The target was a DUF4833 domain-containing protein from Sediminibacterium, possibly a single domain of it.

Target sequence (residues cited without a prefix): MPTTMDPQDTFPVPTNIKNQLFYLQRTTNTNTVIYALNINDKGVLDESNPVKVFWIRYPEGGMQKDLNFIQKAFAYGTLSKKNKDGSFTIQLVAYKKKPFTLKKSPLDNTYKLYTLINNKEAEIKRVFIKIDPGGSLFSPNIAYVEMKGKEAISSKPIMERFKP

Starting antibody Fv (heavy chain H: and light chain L:, each numbered sequentially): VH: QVQLVQSGAEVKKPGSSVKVSCKASGGSYSLDSLAYSWVRQAPGQGLEWMGGIFSAIDLTNYAQKFQGRVTITADESTSTAYMELSSLRSEDTAVYYCARYARFINGWVWGQGTTVTVSS VL: DIQMTQSPSSVSTSVGDRVTITCRASQDIDDNLAWYQQKPGKAPKLLIYDATKLVSGVPSRFSGSGSGTDFTLTISTLQPEDFATYYCQQIDTPPYTFGGGTKVDIK

The two are predicted to dock like this:
Amino acid sequence: MPTTMDPQDTFPVPTNIKNQLFYLQRTTNTNTVIYALNINDKGVLDESNPVKVFWIRYPEGGMQKDLNFIQKAFAYGTLSKKNKDGSFTIQLVAYKKKPFTLKKSPLDNTYKLYTLINNKEAEIKRVFIKIDPGGSLFSPNIAYVEMKGKEAISSKPIMERFKP
Amino acid sequence: QVQLVQSGAEVKKPGSSVKVSCKASGGSYSLDSLAYSWVRQAPGQGLEWMGGIFSAIDLTNYAQKFQGRVTITADESTSTAYMELSSLRSEDTAVYYCARYARFINGWVWGQGTTVTVSS
Amino acid sequence: DIQMTQSPSSVSTSVGDRVTITCRASQDIDDNLAWYQQKPGKAPKLLIYDATKLVSGVPSRFSGSGSGTDFTLTISTLQPEDFATYYCQQIDTPPYTFGGGTKVDIK
Repeated sequence: MPTTMDPQDTFPVPTNIKNQLFYLQRTTNTNTVIYALNINDKGVLDESNPVKVFWIRYPEGGMQKDLNFIQKAFAYGTLSKKNKDGSFTIQLVAYKKKPFTLKKSPLDNTYKLYTLINNKEAEIKRVFIKIDPGGSLFSPNIAYVEMKGKEAISSKPIMERFKP
Repeated sequence: QVQLVQSGAEVKKPGSSVKVSCKASGGSYSLDSLAYSWVRQAPGQGLEWMGGIFSAIDLTNYAQKFQGRVTITADESTSTAYMELSSLRSEDTAVYYCARYARFINGWVWGQGTTVTVSS
Repeated sequence: DIQMTQSPSSVSTSVGDRVTITCRASQDIDDNLAWYQQKPGKAPKLLIYDATKLVSGVPSRFSGSGSGTDFTLTISTLQPEDFATYYCQQIDTPPYTFGGGTKVDIK
């Protein structure tokens, strides 16, 4: 497949990923974590595990790979909780204090993943972790986390960088 | 830069217990959670995984050989993991290593090791 | 439990030689394999993660290959500081078992 590159940082942009919600990249390499709706062939959401997560290994020809146990449990996996209104609270295991909401979009009635970006409700599309020199292997020097998405109603592009 | 520093060498009698500590030095940057493993190496032998603690999902996992004798805990406020091995036998004489998971390289970074000698 | 069969158990070789060490997993572990170097009296040092990726600062003479069940660590041109014991470890599923080790002696 042809690889589309992000014009800002020249990282690859995932294309043609079924049920994609957002993707996560880090400066260490172009391996990309995909977060996708976990729905079956009949369109039914797995309510016990509504978001599935896997690699796209761009340095290895863009192949899809499963996460191992500790990558799911400690690095890139998610925790989910169904809310009373039928939405789901989704947390990244590595950064639980920035939760996401999985709910149907008012615009097209399909599931989207929302969070606050610049204090506005937005559909998350990309998380990028900028890691600078001067840290350690298990205490990296994170310069910023960047969240890109679209405003929930206007669909205008929106982006925020923060230091976790 | 950041490294794991383990407690000092110990000499123990059979039937007693030992508790080894492992503290991250030089930093405390962590996103939310800690993952530690404990590995031992008897003299002249290979590496043997004993167990680990994965605080993000509140899970402790032990190798079957050590189930019932080993207790692994972590104190996130002090960035310190602990391994306690009870009912010591002479074959428990080994160097005990802690390791901490480095999520961005999908790998383990090791402490310097703690020699435990069990002798009568 | 996933068994890791590592070979050879030892090798005597000369500076400048190519050294090849293999590991076989008892089941498919994808690329979830690490290679470590251990010098006498020291903790193991991570060389290779994800079967093929060099840790920053590890010399390029070290390389890893394989996926699934069969994996190889290669030292293309052995240096005096490479005298050590090497271990593979699967990190797919706990317990995170190790290979038996390969002692590389400089002749």

All structures and binding outcomes here were computed, and none was measured.

The first trial swapped H:Arg100 to Ile and H:Phe104 to Ser, and the predicted effect was weaker binding. In CDR-H3, the arginine had rested against Phe138, while the phenylalanine had touched Arg26, Ile129, Ile131 and Pro140. The variant could not be placed reliably on the target. A small, polar serine would probably leave that largely hydrophobic patch uncovered, though either swap could have been responsible.

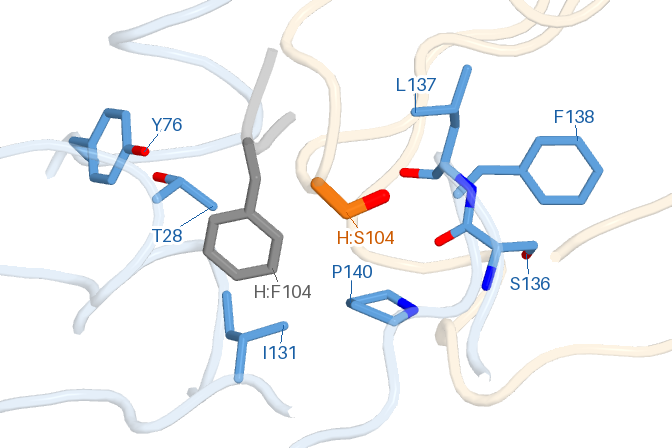
H:Phe104 to Ser near Ile131 and Pro140, overlaid on the earlier pose, with the old side chain gray, the new one orange and target residues blue. Only one of the repeated predictions is pictured each time, with dashes for its possible hydrogen bonds; only those that persist from model to model count as bonds in the text.

All told, the next variant, H:Ala102 to Lys with H:Phe104 to Asn, was predicted to bind more weakly. H:Ala102 had lain against Leu137 and Phe138, an unpromising place for a charge, and the ring at H:104 was again replaced by a polar group. No dependable pose emerged, so the new contacts were unknown.

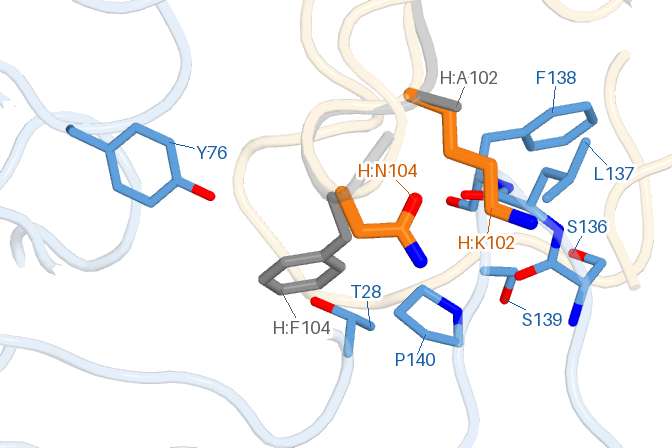
H:Ala102 to Lys and H:Phe104 to Asn near Leu137, Phe138 and Pro140, overlaid on the earlier pose.

After H:Asp32 to Phe and H:Ala35 to Glu, both in CDR-H1, the modelled interface was plausibly less stable. The aspartate had touched Tyr95 and hydrogen-bonded to the Lys96 backbone, and the alanine had met Phe74. The pose was uncertain, but a phenylalanine side chain cannot make that bond, and glutamate may have been a poor neighbor for the Phe74 ring.

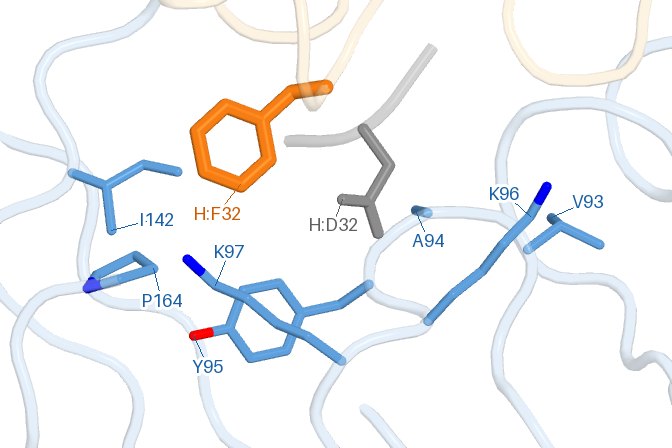
H:Asp32 to Phe near Tyr95 and Lys96, overlaid on the earlier pose.

Carrying H:Asp32 to Glu and H:Tyr101 to Arg, the binder was impaired in predicted binding relative to the current lead, still the starting design. The first swap only lengthened an acid. The second put a charge where a CDR-H3 ring had covered Ile70 and Phe74, which seemed the harsher change, but without a trustworthy pose the cause stayed open.

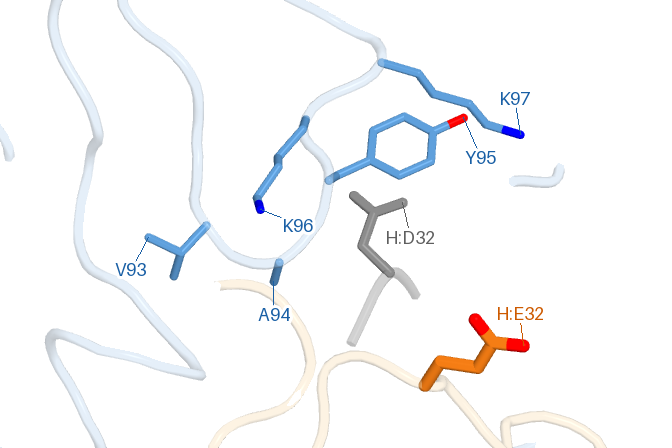
H:Asp32 to Glu near Tyr95 and Lys96, overlaid on the earlier pose.

By prediction, H:Leu59 to Ile left binding about the same. This CDR-H2 leucine had touched Phe69, whereas isoleucine found no consistent partner, and H:Tyr29 also lost Ser139. Those contacts apparently mattered little. The swap was not kept.

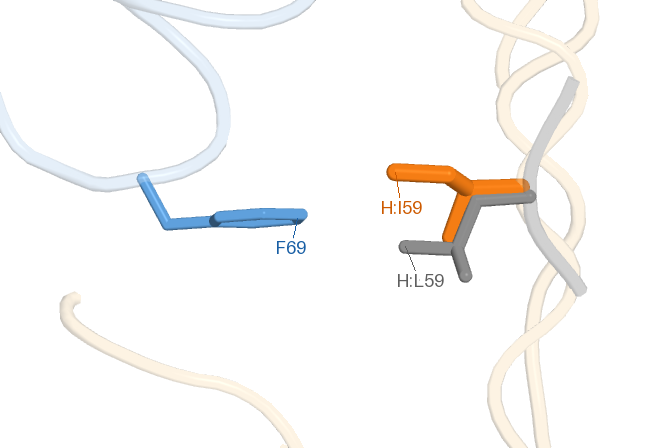
H:Leu59 to Ile beside Phe69.

The predicted effect of H:Tyr29 to Ser, in CDR-H1, was stronger binding. The tyrosine had leaned on Ser139, while serine only grazed Phe138. Other contacts disappeared too, including a salt bridge from L:Asp31 to Arg57, so the contacts did not explain the gain. This variant became the current lead.

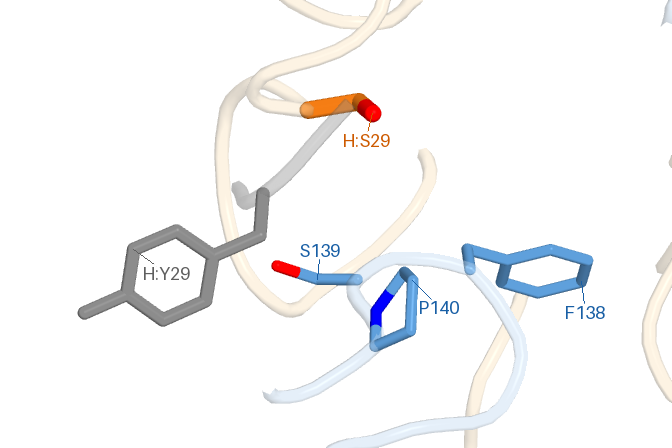
H:Tyr29 to Ser near Phe138 and Ser139.

The variant with H:Ala102 to Pro and H:Trp108 to Phe was computed to bind more strongly. Alanine had touched only Phe138 in the current lead, but proline reached Leu137 as well, and the smaller ring at H:108 still met Ile70. H:Phe104 regained a contact with Ile129, and H:Asn106 hydrogen-bonded to Asn68. Proline may have stiffened CDR-H3 while adding nonpolar surface, though neither swap was tried alone. Both were kept.

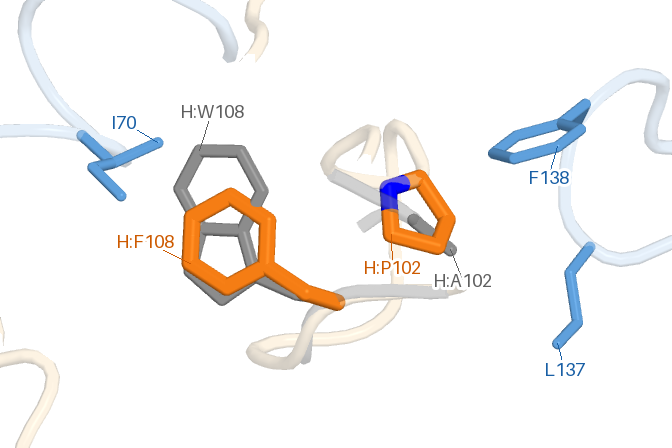
H:Ala102 to Pro and H:Trp108 to Phe with Ile70, Leu137 and Phe138.

With H:Asp32 to Glu and H:Ala35 to Pro, the predicted interface was plausibly less stable. Where aspartate had by now only brushed the target, glutamate made a salt bridge with Lys96 and a backbone hydrogen bond with Ala94. Proline added Ile70 to the Phe74 contact. However, H:Tyr101 lost Phe74, H:Pro102 lost Phe138 and H:Arg103 lost Ala94, suggesting that the CDR-H1 gains came at the expense of CDR-H3. The pair was dropped.

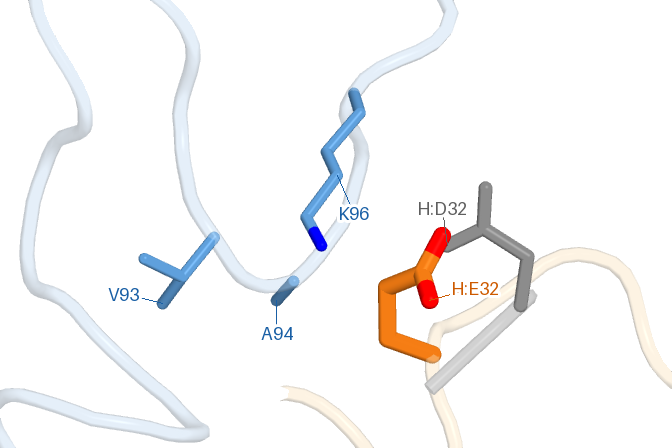
H:Asp32 to Glu with Val93, Ala94 and Lys96.

Carrying H:Ala35 to Tyr and H:Tyr101 to Leu, the binder was essentially unchanged in predicted binding. Both positions gave up Phe74 and their new side chains met Ile70. The pose shifted, bringing H:Phe54 onto Phe74 but costing H:Ala56 its backbone hydrogen bond to Lys96. This helical face seemed to accept more than one arrangement of hydrophobic groups. The current lead stayed.

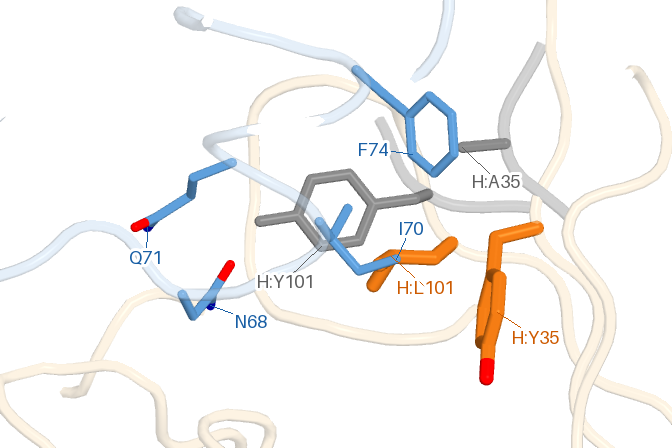
H:Ala35 to Tyr and H:Tyr101 to Leu near Ile70 and Phe74.

In the prediction, H:Leu31 to Phe with H:Ile57 to Val strengthened binding. The CDR-H1 leucine had scarcely reached Ala94, whereas phenylalanine lay against both Ala94 and Ile142. In CDR-H2, the shorter valine kept Ala73 and released Leu79. H:Phe104 also gained Ile142, and H:Asp32 and H:Ser33 formed new hydrogen bonds to the target backbone. Fuller hydrophobic cover around Ile142 was a plausible reason, although the swaps were not separated. Both were carried forward.

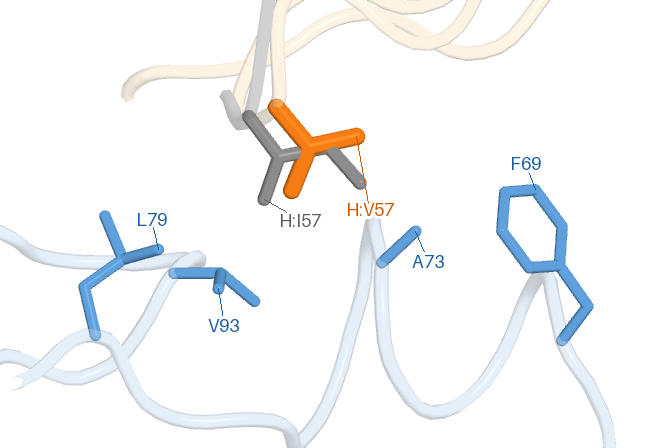
H:Ile57 to Val near Ala73 and Leu79.

The computed effect of L:Tyr96 to Phe, in CDR-L3, was tighter binding. Tyrosine had touched Ile70 alone, and phenylalanine touched Phe69 too. L:Ile91 gained Ile70, and L:Asp92 made a backbone hydrogen bond with Phe69, although H:Asp32 and H:Ser33 lost hydrogen bonds. Removing the hydroxyl probably let the loop settle closer to these nonpolar residues. The swap joined the current lead.

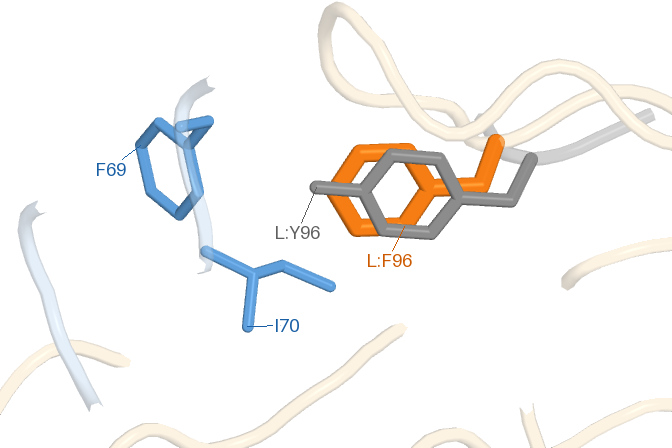
L:Tyr96 to Phe with Phe69 and Ile70.

Overall, the variant with H:Ser30 to Thr and L:Asp92 to Asn was predicted to bind much as before. Threonine touched Pro164 as serine had, and the bond from L:92 to Phe69 survived, as expected for one that uses only backbone atoms. Neither swap was retained.

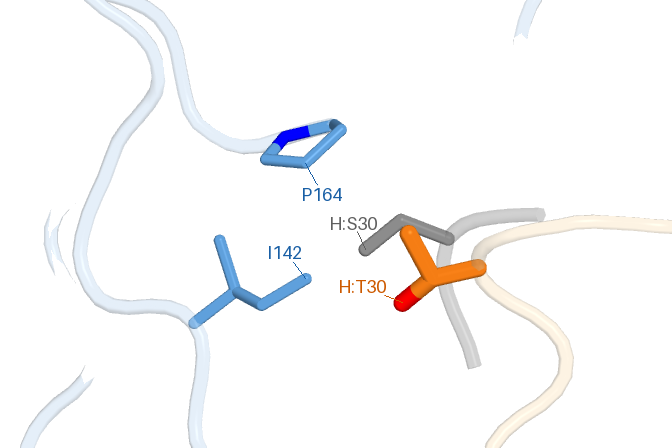
H:Ser30 to Thr near Ile142 and Pro164.

Following H:Phe54 to Tyr and L:Asp31 to Asn, the computed interface was plausibly more stable. The CDR-H2 ring kept Phe69, Ile70 and Ala73. In CDR-L1, the aspartate had formed salt bridges with Arg57 and Lys65 but sat close to the like-charged Glu60. Asparagine hydrogen-bonded to Arg57, and L:Asp30 took over the salt bridge to it. Relief of repulsion may have helped, though the tyrosine could also have contributed. Both swaps were adopted.

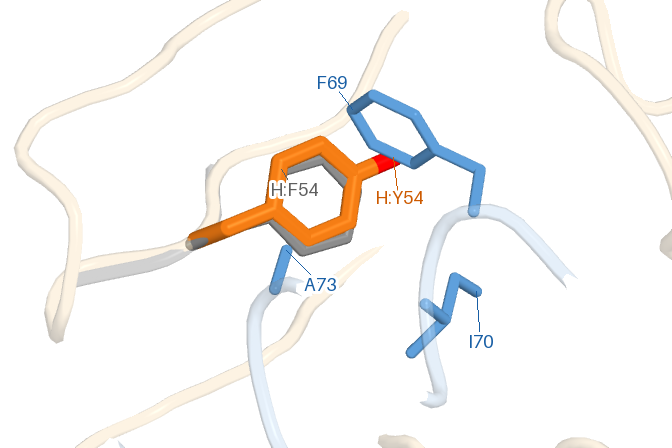
H:Phe54 to Tyr with Phe69, Ile70 and Ala73.

Carrying H:Val109 to Pro and L:Asn31 to Ile, the binder was severely impaired in predicted binding. Proline retained valine's contacts with Leu137 and Phe138, while isoleucine touched Arg57 without the hydrogen bond. H:Phe104 lost Arg26 and Ile142, and H:Phe108 lost Ile70. Proline may have distorted the base of CDR-H3, and a nonpolar group probably suited Arg57 poorly. The pair was discarded.

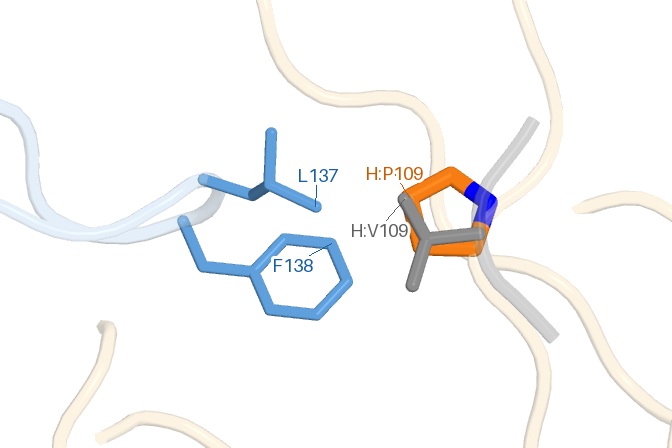
H:Val109 to Pro with Leu137 and Phe138.

On this prediction, H:Tyr54 to Arg made binding far weaker. The tyrosine had covered Phe69, Ile70 and Ala73, and with arginine no credible pose was found. Since both phenylalanine and tyrosine had worked here, the site appeared to suit a ring much better than a flexible, charged side chain. The swap was not kept.

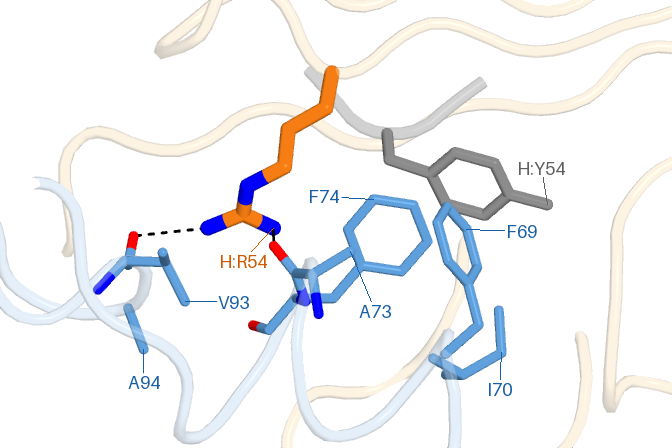
H:Tyr54 to Arg near Phe69, Ile70 and Ala73, drawn with neighboring Phe74.

The best design combined H:Tyr29 to Ser, H:Leu31 to Phe, H:Phe54 to Tyr, H:Ile57 to Val, H:Ala102 to Pro, H:Trp108 to Phe, L:Asp31 to Asn and L:Tyr96 to Phe. It was predicted to bind far better than the start, with a confidently modelled interface.

Final sequence: VH: QVQLVQSGAEVKKPGSSVKVSCKASGGSSSFDSLAYSWVRQAPGQGLEWMGGIYSAVDLTNYAQKFQGRVTITADESTSTAYMELSSLRSEDTAVYYCARYPRFINGFVWGQGTTVTVSS VL: DIQMTQSPSSVSTSVGDRVTITCRASQDIDNNLAWYQQKPGKAPKLLIYDATKLVSGVPSRFSGSGSGTDFTLTISTLQPEDFATYYCQQIDTPPFTFGGGTKVDIK

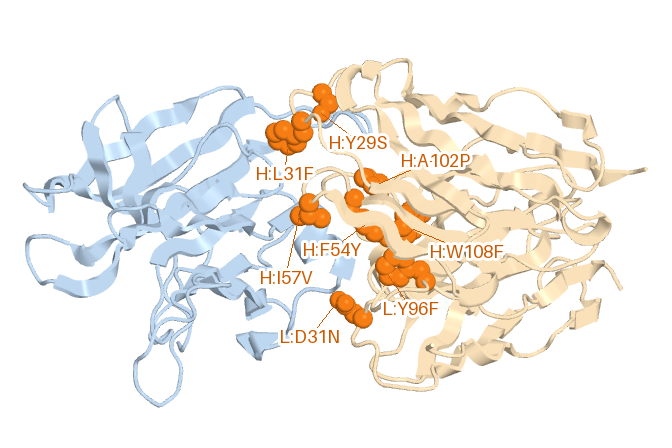
The final complex, with the target pale blue, the binder pale orange and side chains that differ from the start as orange spheres.

The predictions favored hydrophobic cover on two parts of this target. The helical face of Phe69, Ile70, Ala73 and Phe74 suited an aromatic ring at H:54, phenylalanine at L:96 and hydrophobic groups at H:101 and H:108. The patch around Ile129, Ile131, Leu137, Phe138, Pro140 and Ile142 suited phenylalanine at H:104 and H:31, with compact nonpolar residues such as H:Pro102 and H:Val109. Near Arg57 and Glu60, they favored a neutral hydrogen-bonding side chain at L:31 beside the acidic L:Asp30.

The clearest thing to avoid was arginine at H:54. On the weaker evidence of paired swaps, the predictions also disfavored charges at H:35, H:101 and H:102, small polar residues at H:104, replacing H:Asp32, proline at H:35 or H:109, and isoleucine at L:31.